Researcher: The surface this minibinder covers on guanylate kinase spans helices, a loop and nearby strands, mixing hydrophobic and charged side chains.

The target is: MRGRLVILSGPSAVGKDTLIRRWRDRNPRVERVITCTTRAPREGEVNGKDYYFLSRQEFIKKRESGELLESEPVYTETLYGTPKADVERLLSEGKIAVLNIDVKGAKNIKRQYPDALTVFILPPSLDELRNRLLGRNPNEDPVRVQERLKRAEMEIAESDWYEVRIVNDDIDRAVDQLEAAVS

The 65-residue starting binder is: RKITVRYRHTFPEEDELFARIVLVLYEKGYVFDEKNKLVSYTPLKVEEKREDGIITYTFEVEVDE

Folding the sequences together gives this model.
Amino acid sequence: MRGRLVILSGPSAVGKDTLIRRWRDRNPRVERVITCTTRAPREGEVNGKDYYFLSRQEFIKKRESGELLESEPVYTETLYGTPKADVERLLSEGKIAVLNIDVKGAKNIKRQYPDALTVFILPPSLDELRNRLLGRNPNEDPVRVQERLKRAEMEIAESDWYEVRIVNDDIDRAVDQLEAAVS
Amino acid sequence: RKITVRYRHTFPEEDELFARIVLVLYEKGYVFDEKNKLVSYTPLKVEEKREDGIITYTFEVEVDE
């Protein structure tokens, strides 16, 4: 039986990675799709678990050979992309493949996989959203803060494009809603 | 039924961009109540007042019963 692709989006402040880990703990069919990136790994990140950490040359080679379902434009400083082989493998294994990506990637993947379930995760509170978007690092470059805020605005403006919207106010209730949506 | 929900923000530098995010949430049918919890509703109107470094949004919404 073919698996199900779940496209998960929402502002960075909503705890999407923690939600996916709890969902997998409760449902072993759930697997997170590991995406490709050209940024360096941060402390504690593991190649092949958090991301596939690629050089820019390796990334572009994968894009040119058709190995990525979607990716950032080549002029982007840090590239992110979704590996086709991993998605297809998870689906062939009957897994619930969860892809955590932004709205532009989500629309791209939905065109290629029309049966994919699109889910937008809303923040639990205004205070939490504000703190995550504004309060990460008081010495952070204001340009990065502005970019994060503008990206969040754009993503929320597109939230009604998604088939399912879930407020992550109680992680187990949010998982219950995800389980119901894939059934 | 109709209720009034009010948000107030003080302005340090990037809070104006954050205020726009609150407005977009409202336009999509989401507002944070007096305890800053997200609620869903049918929006009716919004008023914005800017005074002394404070943005105040006043939303009139219709909730399902």
């Amino acid at each position: 039986m073919r698996g199900r692709l779940v496209i998960l989006s929402g502002p960075s402040a909503v705890g999407k990675d923690t939600l996916i880990r709890r969902w997998r703990d409760r449902n072993p069919r759930v697997e997170r799709v590991i995406t490709c990136t050209t940024r360096a790994p941060r402390e504690g990140e593991v190649n092949g678990k958090d991301y596939y950490f690629l050089s820019r040359q390796e990334f572009i080679k994968k894009r040119e050979s058709g190995e990525l379902l979607e990716s950032e434009p080549v002029y982007t400083e840090t590239l992110y992309g979704t590996p086709k082989a991993d998605v297809e493998r998870l689906l062939s294994e009957g897994k619930i493949a969860v892809l955590n990506i932004d709205v532009k990637g989500a629309k791209n993947i939905k065109r290629q996989y029309p049966d994919a379930l699109t889910v937008f995760i809303l923040p639990p509170s205004l205070d939490e959203l504000r703190n995550r978007l504004l309060g990460r690092n008081p010495n952070e470059d204001p340009v990065r803060v502005q970019e994060r805020l503008k990206r969040a605005e754009m993503e929320i403006a597109e939230s009604d494009w998604y088939e399912v919207r879930i407020v992550n106010d109680d992680i187990d209730r949010a998982v219950d809603q995800l389980e119901a949506a894939v059934s | 039924r109709k209720i009034t929900v009010r948000y107030r923000h003080t302005f340090p530098e990037e809070d104006e961009l954050f205020a726009r995010i609150v407005l977009v949430l409202y336009e999509k049918g989401y507002v944070f109540d007096e305890k800053n919890k997200l609620v869903s509703y049918t929006p009716l109107k919004v008023e914005e007042k800017r005074e002394d470094g404070i943005i105040t949004y006043t939303f009139e919404v219709e909730v399902d019963e």

How do they meet?

Modeller: The binder's helix lies against target Leu126, Leu129, Leu149 and Ile156, while its strands reach target Leu122 and Val167. Binder Asp15, Arg20 and Lys28 form salt bridges with target Arg130, Glu153 and Asp160, respectively. All structures and binding outcomes here are computed, not measured.

Researcher: Does Lys37Leu/Leu38Phe in the binder weaken the interaction?

Modeller: Yes, it is predicted to. Originally, Leu38 rests against target Leu122 and Val167, while Lys37 grazes target Pro124. The variant has no reliable placement. Phenylalanine may be too bulky here, though either substitution could be responsible. The start remains the running best.

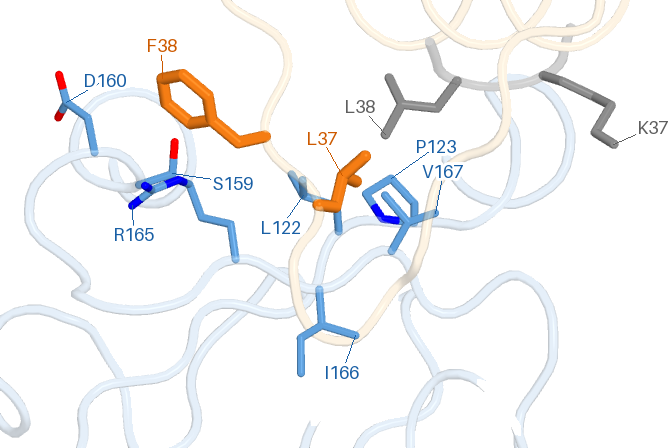
Lys37Leu/Leu38Phe is overlaid on the earlier pose near target Leu122 and Val167, with old side chains gray, new ones orange and target residues blue. Only one of the repeated predictions is pictured each time, with dashes for its possible hydrogen bonds; some don't hold up in repeat predictions, and the text doesn't count them.

Researcher: Does Lys28Leu/Lys37Glu bind more tightly than the running best?

Modeller: No; predicted binding is weaker, and the pose is uncertain. Besides its salt bridge, Lys28 hydrogen-bonds to the backbone of target Ala157. Leucine's side chain can do neither, which plausibly contributes.

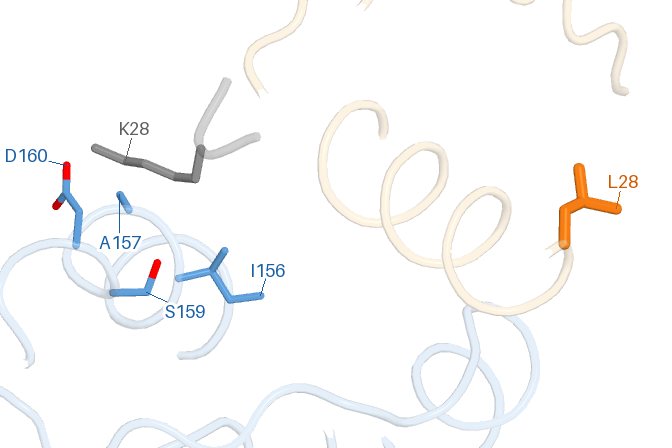
Lys28Leu is overlaid on the earlier pose near target Ala157 and Asp160.

Researcher: Tell me whether Val46Ala/Glu60Tyr gains or loses affinity.

Modeller: It gains predicted affinity and becomes the running best. Neither strand position steadily touches the target, before or after. Binder Glu13 newly meets target Gln146, but the contacts offer no direct explanation.

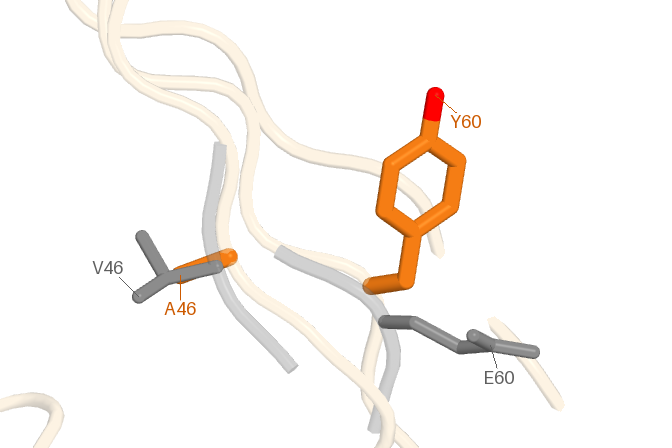
Val46Ala/Glu60Tyr is shown with no target residue close enough to draw.

Researcher: What is your verdict on Glu14Asp/Asn36Ile: a help, a hindrance, or neither?

Modeller: A large predicted hindrance, leaving no dependable pose. In the running best, loop residue Glu14 lies against target Val145 and Leu149, and Asn36 against target Leu126. Aspartate's shorter reach or isoleucine's branching might spoil that fit.

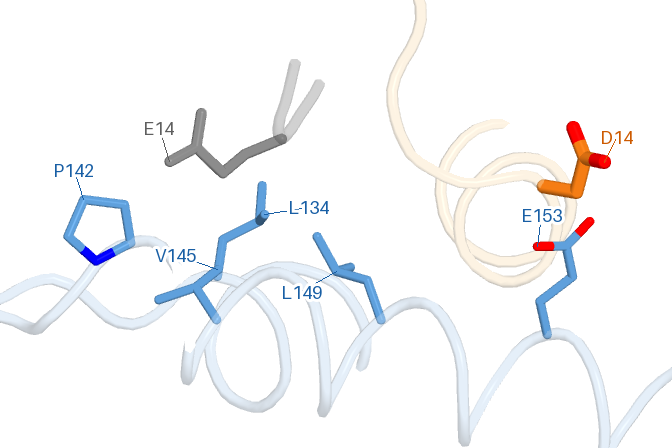
Glu14Asp is overlaid on the earlier pose near target Val145 and Leu149.

Researcher: True or false: compared with the running best, Lys28Glu/Phe32Tyr changes binding very little.

Modeller: False; modelled binding deteriorates sharply, and the placement is unresolved. Glutamate would put a negative charge beside target Asp160, replacing attraction with repulsion. Tyrosine adds a possibly awkward hydroxyl where Phe32 meets target Ser125, Leu126 and Leu129.

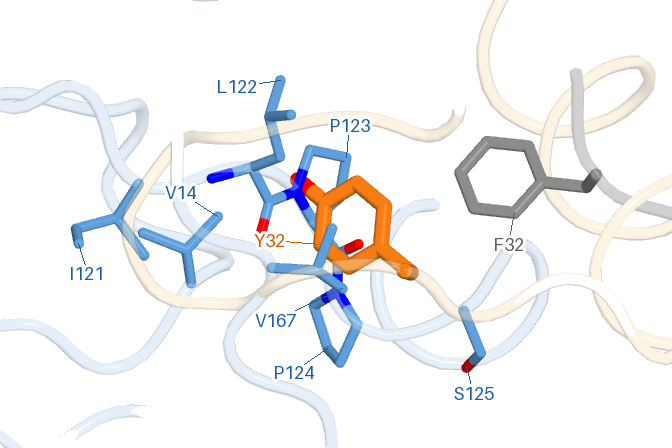
Phe32Tyr is overlaid on the earlier pose near target Pro124 and Ser125.

Researcher: Is Glu14Gly/Val22Glu a weaker or stronger partner for the target?

Modeller: Much weaker, the prediction suggests, with no settled pose. Glycine removes the side chain touching target Val145 and Leu149, while glutamate brings charge to a helix position that brushes hydrophobic target Leu126. Either could be costly.

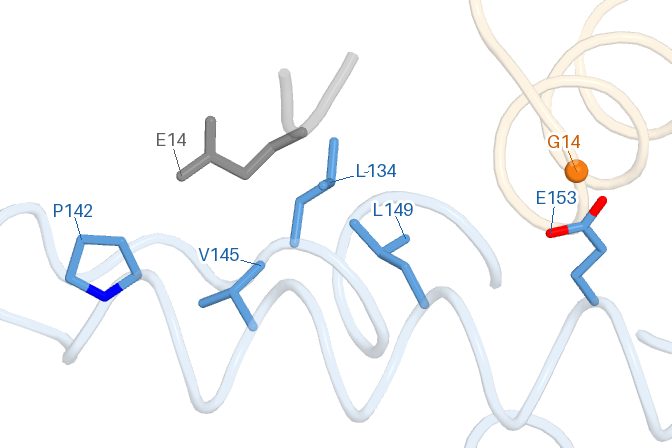
Glu14Gly is overlaid on the earlier pose near target Val145 and Leu149.

Researcher: Does Glu14Tyr/Asn36Leu weaken the interaction?

Modeller: Yes, the predicted interaction weakens greatly. More hydrophobic side chains might seem suited to target Val145, Leu149 and Leu126, which the old residues touch. Shape may matter more, but without a trustworthy pose the cause stays open.

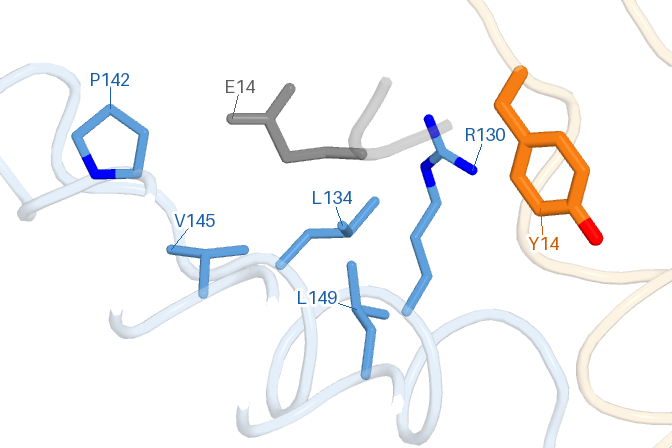
Glu14Tyr is overlaid on the earlier pose near target Val145 and Leu149.

Researcher: Does Phe18Leu/Tyr26Phe bind more tightly than the running best?

Modeller: Yes, it is predicted to bind much more tightly, and both substitutions carry forward. On the helix, Phe18 touches target Leu126, Leu129, Arg130, Leu133 and Leu149; leucine keeps only Leu129 and Arg130. Position 26 makes no steady contact either way. Binder Phe11 gains target Leu126, while binder Glu13 and Glu14 lose contacts. These shifts do not readily explain the gain.

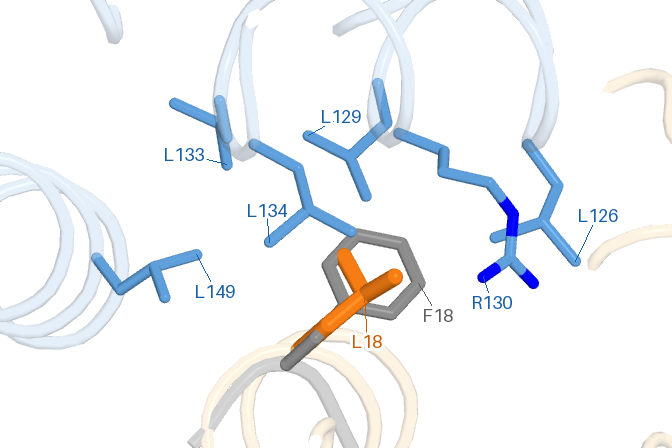
Phe18Leu is shown beside target Leu126, Leu129 and Arg130.

Researcher: Tell me whether Leu18Phe/Asn36Gly gains or loses affinity.

Modeller: It gains computed affinity and becomes the running best. The restored ring adds target Leu126, Leu133, Leu134 and Leu149 to leucine's contacts. Gly36 gives up packing against target Leu126 but keeps their backbone hydrogen bond. The ring's broader coverage may outweigh the losses, which include binder Asp15's salt bridge, though glycine could also contribute.

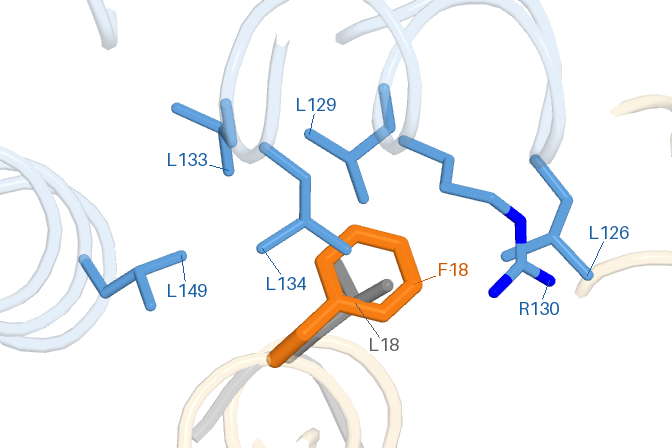
Leu18Phe is shown beside target Leu133, Leu134 and Leu149.

Researcher: Is Gly36Asn/Tyr41Arg a help, a hindrance, or neither?

Modeller: Neither, really, in the prediction, so the running best stands. Asparagine regains side-chain contact with target Leu126, and the backbone hydrogen bond persists. Neither residue at binder position 41 steadily touches the target. The shared backbone bond may matter more than asparagine's packing.

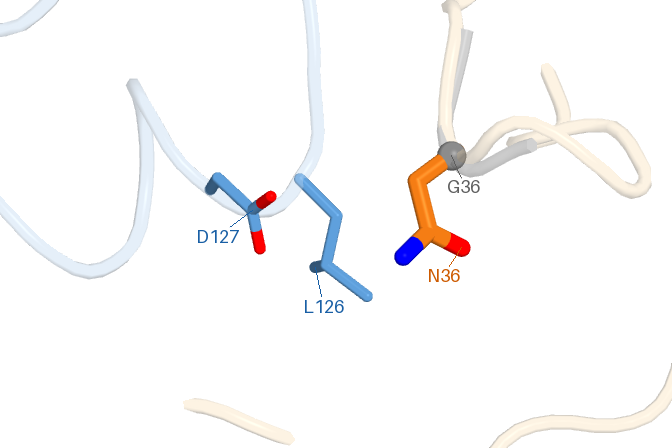
Gly36Asn is shown beside target Leu126 and Asp127.

Researcher: True or false: Lys28Trp/Lys37Tyr changes binding very little.

Modeller: False; predicted binding deteriorates greatly, with no convincing placement. Lys37 only skims target Pro124 and Ser125, so I suspect the bulky tryptophan, which cannot replace Lys28's charge pairing with target Asp160.

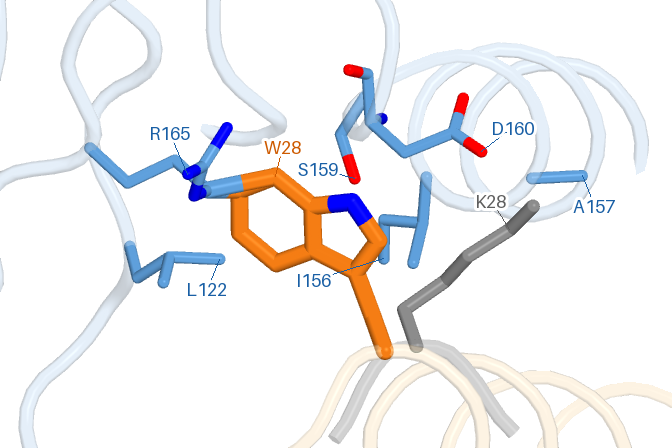
Lys28Trp is shown beside target Ala157 and Asp160.

Researcher: Is Phe11Tyr/Leu25Phe a weaker or stronger partner?

Modeller: Weaker, it appears from the model. Position 11 just brushes target Leu126 and Arg130 either way. Leu25 touches target Ile156, and phenylalanine also reaches target Pro123 and Leu129. More contact need not mean better fit: the ring may crowd the helix, or the added hydroxyl may be unfavorable.

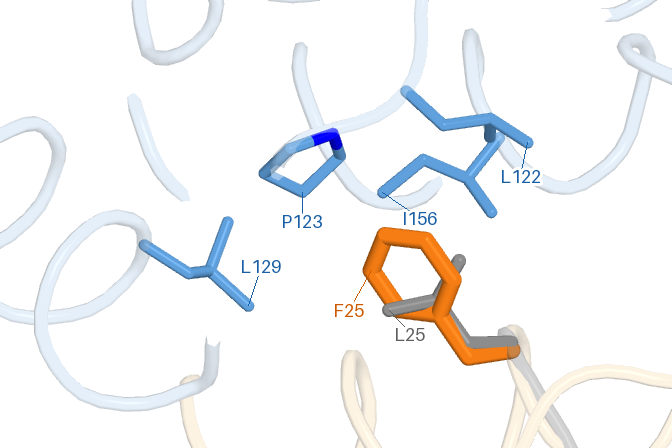
Leu25Phe is shown beside target Pro123, Leu129 and Ile156.

Researcher: Does Phe18Gln/Arg20Tyr weaken the interaction?

Modeller: Yes, severely in the prediction, and no clear pose emerges. Polar glutamine seems a poor match for the target leucines around Phe18, and tyrosine cannot keep Arg20's salt bridge to target Glu153.

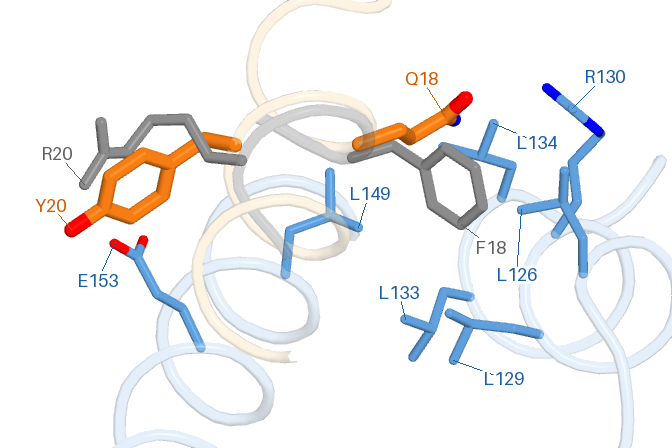
Phe18Gln/Arg20Tyr is overlaid on the earlier pose near target Leu129, Leu149 and Glu153.

Researcher: Does Phe18Ile/Arg20Ala bind more tightly than the running best?

Modeller: No; expected binding is far weaker, with the pose in doubt. Isoleucine is hydrophobic but probably covers less of the target's leucine patch, while alanine removes the charge facing target Glu153.

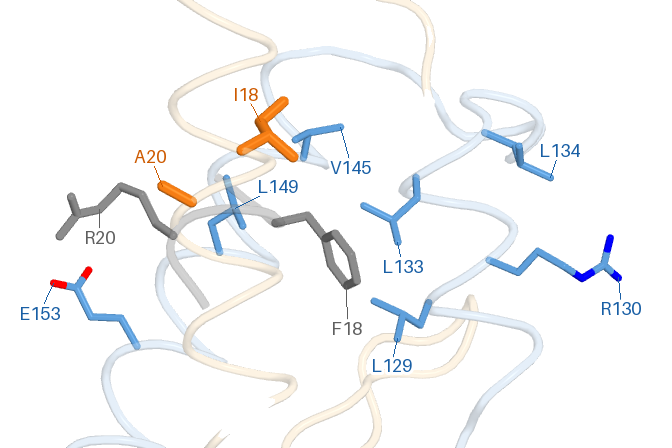
Phe18Ile/Arg20Ala is shown beside target Arg130, Leu149 and Glu153.

Researcher: Tell me whether Leu17Ala/Val22Lys gains or loses affinity.

Modeller: It loses much of its predicted affinity. Leu17 touches target Gln146 and Leu149, whereas alanine retains only Leu149. Lys22 presses against target Leu126, which valine merely grazes, and binder Phe18 loses target Leu133. Thinner packing and charge beside a leucine could both hurt.

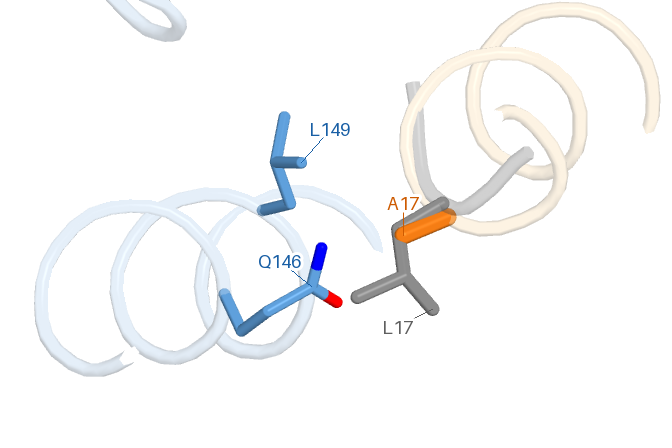
Leu17Ala is shown beside target Gln146 and Leu149.

Researcher: Your verdict on Phe18Ile/Ile21Leu: a help, a hindrance, or neither?

Modeller: A predicted hindrance. Ile18 keeps target Arg130, Leu134 and Leu149 but loses Leu126, Leu129 and Leu133. Leu21 keeps target Glu153 and trades Leu149 for Leu129 and Ala152. This repacking apparently fails to make up for the ring.

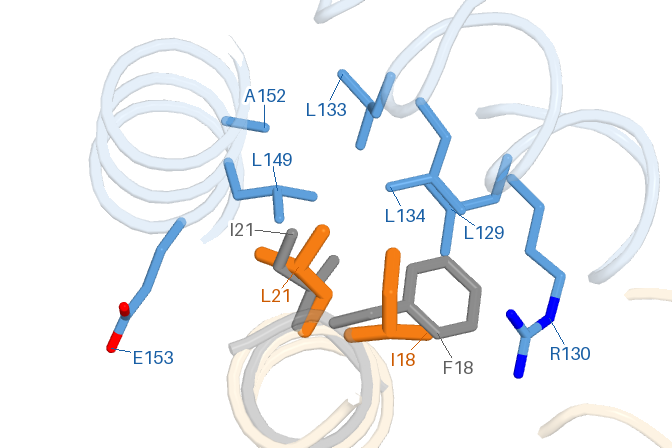
Phe18Ile/Ile21Leu is shown beside target Leu129, Leu149 and Ala152.

Researcher: Which design comes out best overall?

Modeller: The one carrying Tyr26Phe/Asn36Gly/Val46Ala/Glu60Tyr, with a confidently modelled interface and far better predicted binding than the start.

Its sequence is: RKITVRYRHTFPEEDELFARIVLVLFEKGYVFDEKGKLVSYTPLKAEEKREDGIITYTFYVEVDE

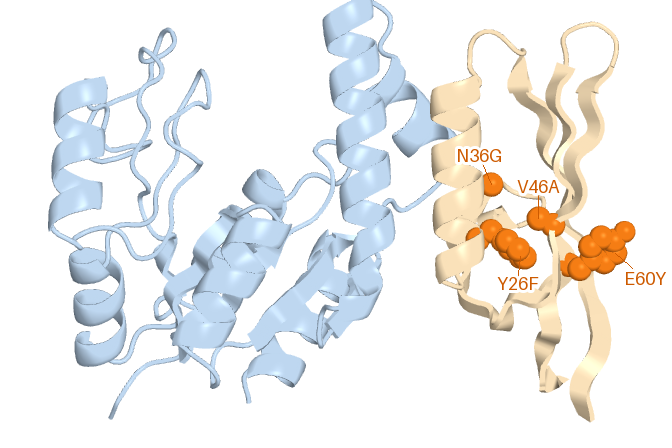
The final complex shows the target in pale blue and the binder in pale orange, with side chains that differ from the start as orange spheres.

Researcher: What does this target want from a binder?

Modeller: The predictions favor a hydrophobic helix face, made of Leu17, Phe18, Ile21, Val24 and Leu25, over the target's leucine patch and Ile156. Phenylalanine at 18 covers the most, although leucine there also appears in a much improved variant. Positive Arg20 and Lys28 flank this face, pairing with target Glu153 and Asp160.

On the binder's strands, aromatic Tyr30 meets target Leu122 and Arg165, Phe32 covers target Leu126, and aliphatic Leu38 meets target Val167. Binder positions 36 and 38 form backbone hydrogen bonds with target Leu126 and Pro124, with glycine or asparagine acceptable at 36. Phe26, Ala46 and Tyr60 accompany gains without steady target contact.

The predictions disfavor variants that remove the positive charges at binder positions 20 or 28, replace Glu14, trim Leu17, put glutamine or isoleucine at 18, charge position 22, place branched hydrophobic residues at 36, or enlarge 25, 32 or 38. Because the substitutions come in pairs, each of these warnings is an inference.